Student: An aspartate sits in a loop of this site, a negative charge between two valines. The target is a nuclear transport factor 2 family protein from an unclassified Flavobacterium, and the binder is a nanobody, with each chain numbered sequentially.

Target: MNIKNKQLIKDVFTQVVESTVVDEKIIADFFHPKYQQNVDGVQLDYSGFIQHMKAQKGIISNITVNFRNIVAEDELVFTNHDVIVTKNDGTIIKIHVLGEFRIAEGKIISCDELTRLEQGAPEDHNIGSMTE

Starting nanobody: QVQLQESGGGLVQAGGSLRLSCAASGRTSDIGTMGWFRQAPGKEREFVAAVFWIDGDAYYADSVKGRFTISRDNAKNTVFLQMNSLKPEDTAVYYCAGLPPLFLSLRRSYFLYWGKGTQVTVSS

In silico complex, binder last:
């Protein structure tokens, strides 16, 4: 269970989050139809999640996710990860995320994230280059 | 690239109303959310309200729920803040702020674009 659930979360980050396109068939393979998302108090359901991803991916050229830690117990998977985004205009943005994912029926049914916008390029984490 | 211009501030009696507007210009495709923050003298700038472009969902600080309404005019890249039942503690400089479509978070640090602010003064 724990190894399978961790792998499911790793696969969703590779196949959905790091993808530059929104493939609704792939998303339906990973996300439960009753999916609910909370990011820093902003709440979306399944259709809202799809709409928001389309808007995001329209302005980005690349997303990379690096896990610092990933742990699982029963239906829950917790992540500590970095997201590095390159916008179409060349801007590089780094976000540090703590995430809680709940799995039901082999699919992600909820996500609760706390995020922090970082400064600087990924290779130079101790020197800030982005303005908050 | 993106410029935000507020208008509609002023002096009003407690219990009164004001309507703020904010027009965005420039590369407005880099705006996914617009909203308002406010800063009273000696205090930190705090979130007031925001509206998401894509679905029109609005979010409010607890201190203004039921009194303030944020709305949008996508054709003109403009947001409005209708402020009713104003109290002396609503006195502040109100800042229009813009958030790229990339972010869902309404934390102040995610807002990249800021107006110069408009003063709202509520007398008792």
């Amino acid at each position: 269970m724990n190894i399978k659930n961790k792998q499911l979360i790793k696969d969703v980050f590779t196949q959905v989050v790091e993808s530059t396109v929104v493939d609704e068939k792939i998303i339906a393979d990973f996300f439960h139809p009753k999916y609910q998302q909370n990011v820093d108090g902003v709440q979306l359901d399944y259709s809202g999640f799809i709409q928001h991803m389309k808007a995001q991916k329209g302005i980005i050229s690349n997303i990379t996710v690096n896990f610092r830690n990933i742990v699982a117990e029963d239906e829950l998977v917790f992540t500590n990860h970095d997201v590095i985004v390159t916008k179409n205009d060349g801007t590089i943005i780094k976000i540090h995320v703590l995430g809680e994912f709940r799995i039901a029926e082999g699919k992600i049914i909820s996500c609760d994230e706390l995020t922090r916008l970082e400064q600087g390029a990924p290779e130079d984490h101790n020197i800030g280059s982005m303005t908050e | 690239q993106v410029q935000l211009q507020e208008s509609g501030g002023g002096l009003v009696q407690a219990g009164g109303s004001l309507r703020l507007s904010c027009a965005a210009s420039g590369r407005t495709s880099d705006i996914g959310t617009m909203g308002w923050f406010r800063q009273a003298p000696g205090k930190e700038r705090e979130f007031v309200a925001a509206v998401f472009w894509i679905d029109g969902d609005a979010y409010y600080a607890d201190s203004v729920k039921g009194r303030f309404t944020i709305s949008r005019d996508n054709a003109k890249n403009t947001v409005f803040l209708q402020m009713n039942s104003l109290k002396p503690e609503d006195t502040a400089v109100y800042y229009c702020a813009g958030l790229p479509p990339l972010f869902l978070s309404l934390r102040r640090s995610y807002f990249l674009y800021w107006g110069k602010g408009t003063q709202v003064t509520v007398s008792s």

Tutor: That is the target's Asp40, which meets the nanobody's CDR3 loop. All the structures and binding outcomes we discuss are computed, not measured.

Student: What happens with Pro101 to Glu in CDR3? The proline rests against the target's helix at Ala55 and Ile59.

Tutor: It is predicted to bind far worse, so the starting design stands. No reliable bound arrangement emerges. A flexible, charged side chain probably suits this nonpolar patch poorly, and the proline may also shape the loop.

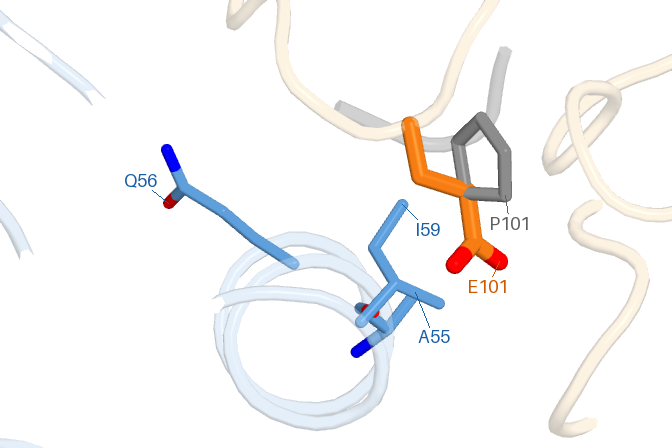
Pro101 to Glu, with the old side chain in gray, the new one in orange, and target residues Ala55, Gln56 and Ile59 in blue. Each close-up shows one of several predicted models, with close polar atoms joined by dashes; a bond that most other predictions lack is treated as absent in the text.

Student: The binder's Phe103 lies against the target's Ile93, Ile95 and Leu117. How does Phe103 to Trp fare?

Tutor: The calculation disfavors it, and Phe stays. Trp keeps both isoleucines but loses Leu117. Although neighboring binder residues gain contacts, the larger ring seems to fit less well.

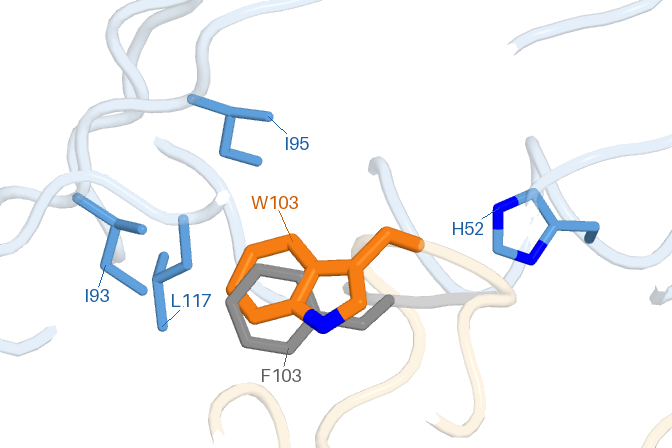
Phe103 to Trp, with target residues His52, Ile93, Ile95 and Leu117.

Student: And Leu102 to Ile? The leucine touches the target's Val85, and its backbone hydrogen-bonds to the target's Gln56.

Tutor: This is predicted to bind better and becomes the best design so far. Ile keeps the backbone bond and trades Val85 for the target's Ile59, Ile60 and Ile93. Branching nearer the backbone may suit that hydrophobic cluster.

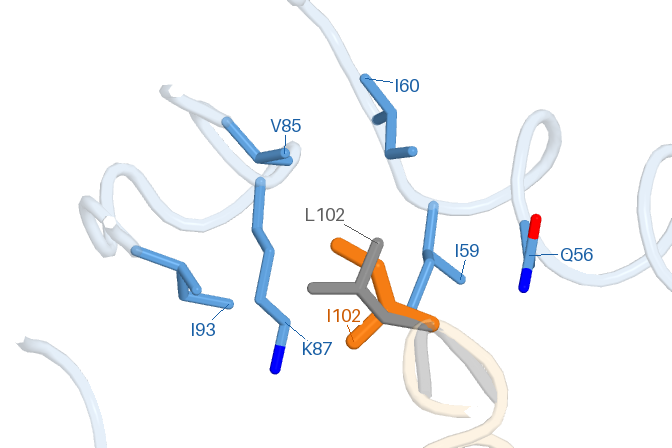
Leu102 to Ile, with target residues Gln56, Ile59, Ile60, Val85 and Ile93.

Student: What about Phe103 to Lys, replacing the ring that meets the target's Ile93, Ile95 and Leu117?

Tutor: The mutation is predicted to be very damaging and is dropped. The model cannot place the binder with confidence, plausibly because burying a charge among those nonpolar side chains is costly.

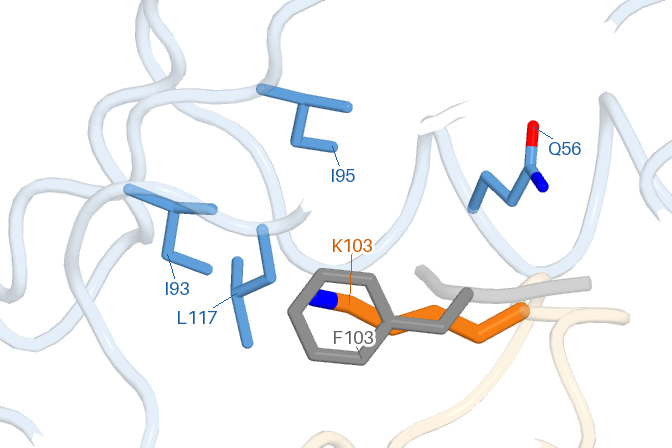
Phe103 to Lys, overlaid on the earlier design's pose, with target residues Gln56, Ile93, Ile95 and Leu117.

Student: Pro100 in CDR3 has no lasting contact with the target. What does Pro100 to Asp do?

Tutor: It is predicted to improve binding and is carried forward. Asp forms a salt bridge with the target's Lys87, the likely source of the gain. In CDR2, Ile54 also adds a backbone hydrogen bond to the target's Gln51, and Asp55 now touches the target's His52.

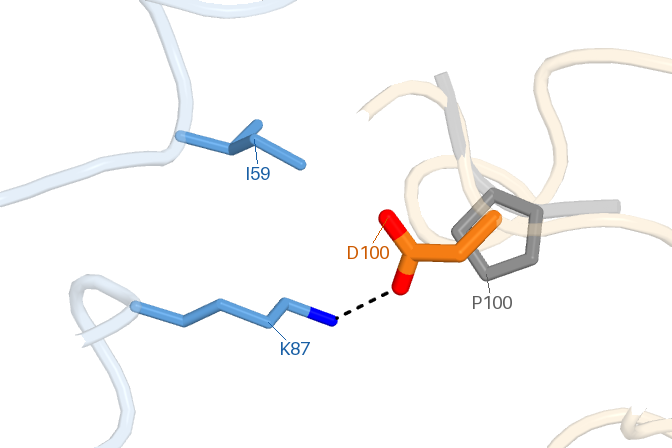
Pro100 to Asp, with target residues Ile59 and Lys87.

Student: Suppose Ser105 to Trp comes with Tyr110 to Lys. The serine hydrogen-bonds to the target's Asp40. The tyrosine lies on the target's Leu117 and hydrogen-bonds to its backbone and to the target's Thr115.

Tutor: By the model, this design is much less likely to bind, and neither mutation is kept. No dependable complex is predicted. Trp may crowd Asp40, and Lys may fail to replace the tyrosine's ring and hydroxyl, but their effects cannot be separated.

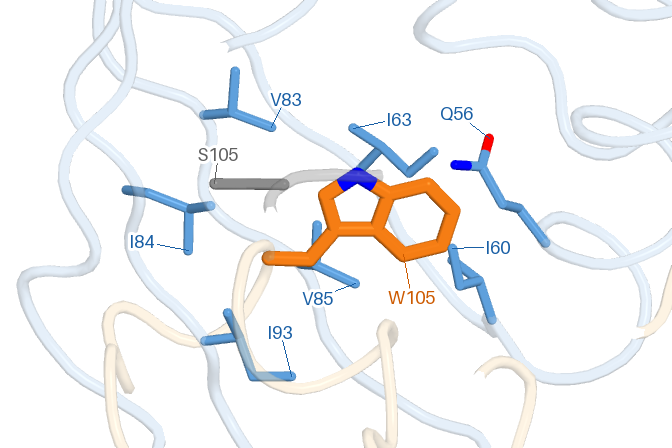
Ser105 to Trp, overlaid on the earlier design's pose, with target residues including Gln56, Ile60, Val85 and Ile93.

Student: How about Ile54 to Val with Leu112 to Phe? Ile54 touches the target's Gln51 and His52, with that backbone bond to Gln51, while Leu112 in CDR3 meets the target's Ala121 and Pro122.

Tutor: The pair is favored by the calculation, giving a new best design so far. Val keeps both contacts but loses the hydrogen bond. Phe keeps the leucine's partners and adds the target's Leu117 and Gly120. That wider coverage could explain the gain, though neither mutation is tested alone.

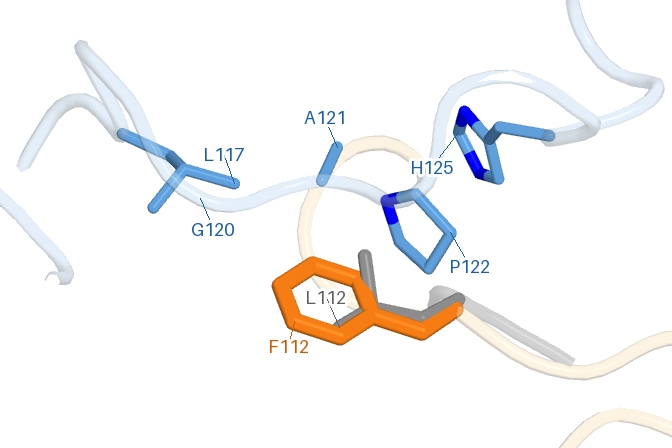
Leu112 to Phe, with target residues Leu117, Gly120, Ala121, Pro122 and His125.

Student: The binder's Ser109 only grazes the target's Leu117 and His125. What follows from Ser109 to Val?

Tutor: It is predicted to impair binding severely, so Ser remains. The binder finds no convincing placement, which such faint contacts do not explain. Perhaps the loop needs a small or polar residue here to hold its shape.

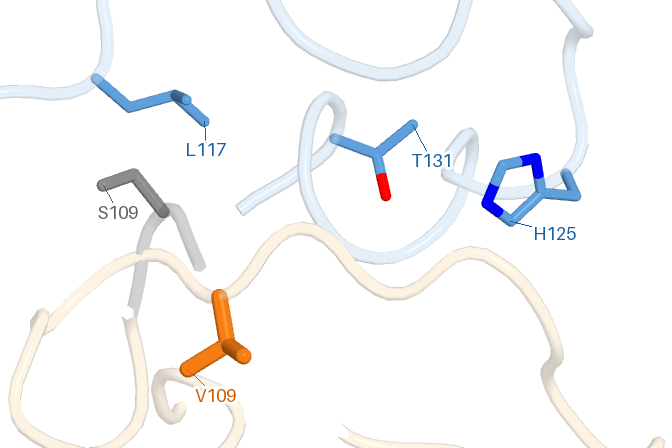
Ser109 to Val, with target residues Leu117, His125 and Thr131.

Student: In CDR2, what about Trp53 to Leu with Asp57 to Ala? The tryptophan has no consistent target contact, and the aspartate just brushes the target's Gln43.

Tutor: They are predicted to be tolerated, with about the same binding, and are not adopted. Neither new residue engages the target steadily, and the binder's Val54 loses touch with the target's Gln51. Both positions appear peripheral.

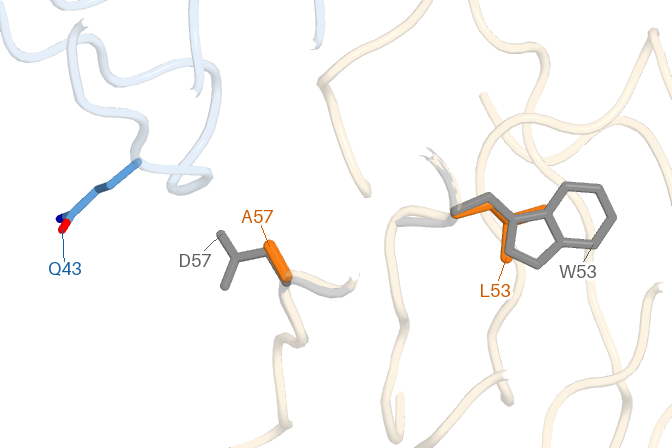
Trp53 to Leu and Asp57 to Ala, with target residue Gln43.

Student: What does Tyr110 to Gln do, given the tyrosine's hydrogen bonds and packing at the target's Thr115 and Leu117?

Tutor: The calculation strongly disfavors it, and Tyr is retained. Gln only skims the target's Asp40, Thr115 and Leu117, while the binder's Phe52 and Asp55 lose the target's His52. Polarity alone seems insufficient without the ring's reach and surface.

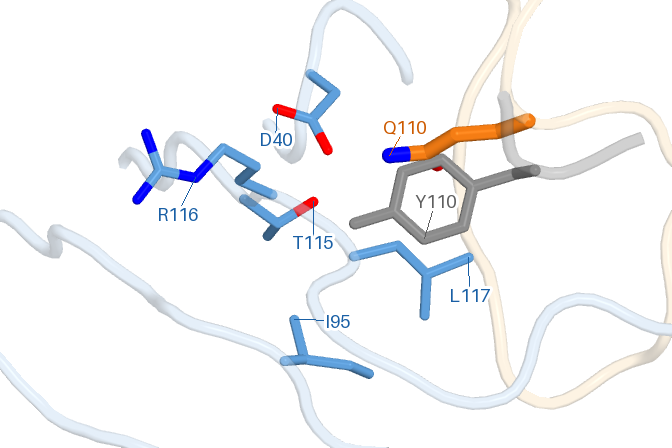
Tyr110 to Gln, with target residues Asp40, Ile95, Thr115, Arg116 and Leu117.

Student: The binder's Leu104 nestles against the target's Val39, Leu44 and His52. And Leu104 to Ile?

Tutor: It is predicted to bind about equally well, so the best design so far keeps Leu. Ile exchanges Val39 for the target's Val42, and the binder's Asp55 stops packing against His52. One hydrophobic contact apparently stands in for another.

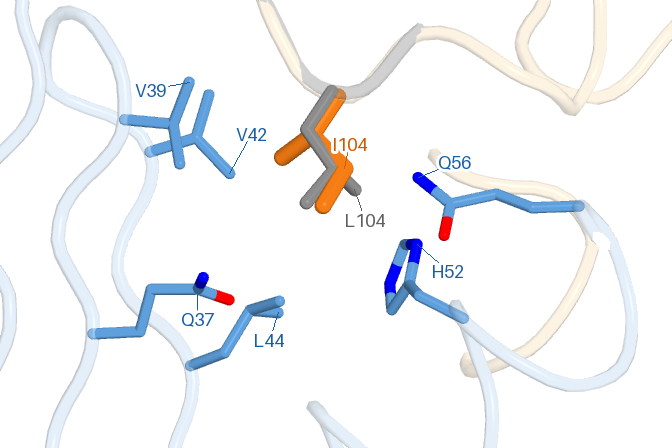
Leu104 to Ile, with target residues Val39, Val42, Leu44 and His52.

Student: Take Ile102 to Pro with Ser105 to Leu. Ile102 has its backbone bond to the target's Gln56 and touches three target isoleucines; Ser105 bonds to the target's Asp40.

Tutor: Together they are predicted to be highly damaging, and both are discarded. No trustworthy binding geometry results. Proline lacks a backbone NH and restricts the loop, while leucine has no hydroxyl for Asp40, so either or both could be responsible.

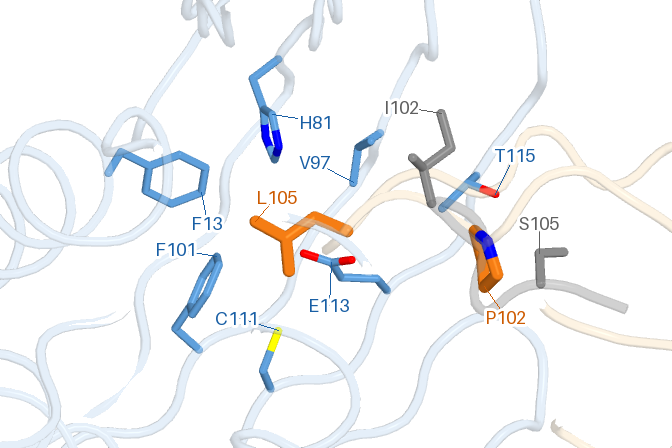
Ile102 to Pro and Ser105 to Leu, overlaid on the earlier design's pose, with target residues including His81, Val97, Glu113 and Thr115.

Student: Arg27 in CDR1 forms a salt bridge with the target's Asp89. How does Arg27 to His turn out?

Tutor: That design is less likely to bind, by the model, so Arg stays. His makes no stable target contact, and other binder residues both gain and lose contacts. Shorter and mostly uncharged, histidine probably cannot sustain the bridge.

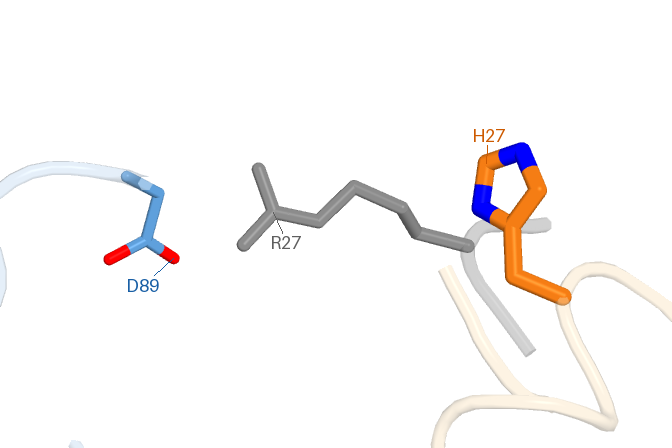
Arg27 to His, with target residue Asp89.

Student: What if Leu99 to Ala accompanies Leu104 to Ile? Leu99 in CDR3 has no persistent target contact, and Leu104 touches the target's Val39, Leu44 and His52.

Tutor: This combination is predicted to be advantageous, and both mutations are kept. Ile104 holds all three partners and adds the target's Val42, though the binder's Asp55 and Ile102 each lose a packing contact. Ala99 still does not engage the target. Since Ile104 alone is about neutral, the gain seems to require Ala99, perhaps by letting the loop settle differently.

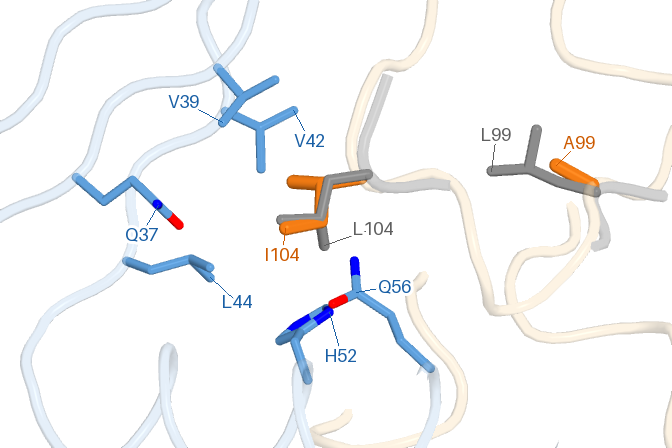
Leu99 to Ala and Leu104 to Ile, with target residues Val39, Val42, Leu44 and His52.

Student: And Tyr110 to Phe with Tyr113 to Glu? Tyr110 now lies on the target's Ile95 and Leu117 with its hydrogen bonds intact; Tyr113 scarcely reaches the target's Lys87.

Tutor: The design is predicted to bind worse and is set aside. Phe touches the target's Thr115, Arg116 and Leu117 without those hydrogen bonds, and Glu finds no regular partner. The binder's Asp30 also loses its salt bridge to Lys87. The missing hydroxyl is a plausible cause, but Glu may contribute.

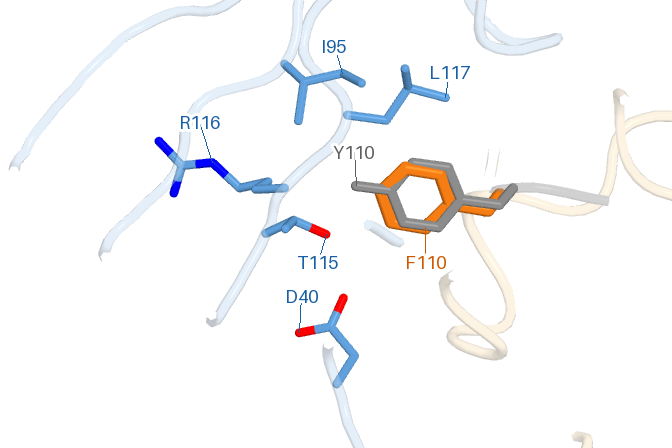
Tyr110 to Phe, with target residues Asp40, Ile95, Thr115, Arg116 and Leu117.

Student: Which design is best overall?

Tutor: The one combining Ile54 to Val, Leu99 to Ala, Pro100 to Asp, Leu102 to Ile, Leu104 to Ile and Leu112 to Phe. It is predicted to bind far better than the start, with a confidently modelled interface.

Its sequence: QVQLQESGGGLVQAGGSLRLSCAASGRTSDIGTMGWFRQAPGKEREFVAAVFWVDGDAYYADSVKGRFTISRDNAKNTVFLQMNSLKPEDTAVYYCAGADPIFISLRRSYFFYWGKGTQVTVSS

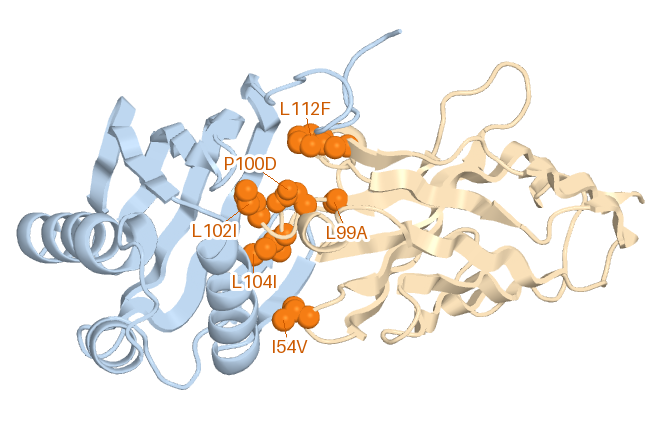
The whole final complex, with the target in pale blue, the binder in pale orange, and side chains that differ from the start as orange spheres.

Student: So what does this target want from a binder?

Tutor: The predictions favor a closely fitted hydrophobic stretch in CDR3: Pro101, Ile102, Phe103, and Leu or Ile at 104, with Ile favored alongside Ala99. Phe112, favored together with Val54, extends the nonpolar contact.

Around that core, they favor complementary polar groups. The binder's Ser105 and Arg107 meet the target's Asp40, its Asp30 and Asp100 pair with the target's Lys87, and its Arg27 reaches the target's Asp89. Binder position 110 appears to need tyrosine's ring, and probably its hydroxyl.

The calculations argue against Glu at binder position 101, Lys or Trp at 103, His at 27, Gln at 110, and Val at 109, despite how little that serine touches. Bulky residues at 105 and Pro at 102 are also suspect, though they appear only in paired mutations.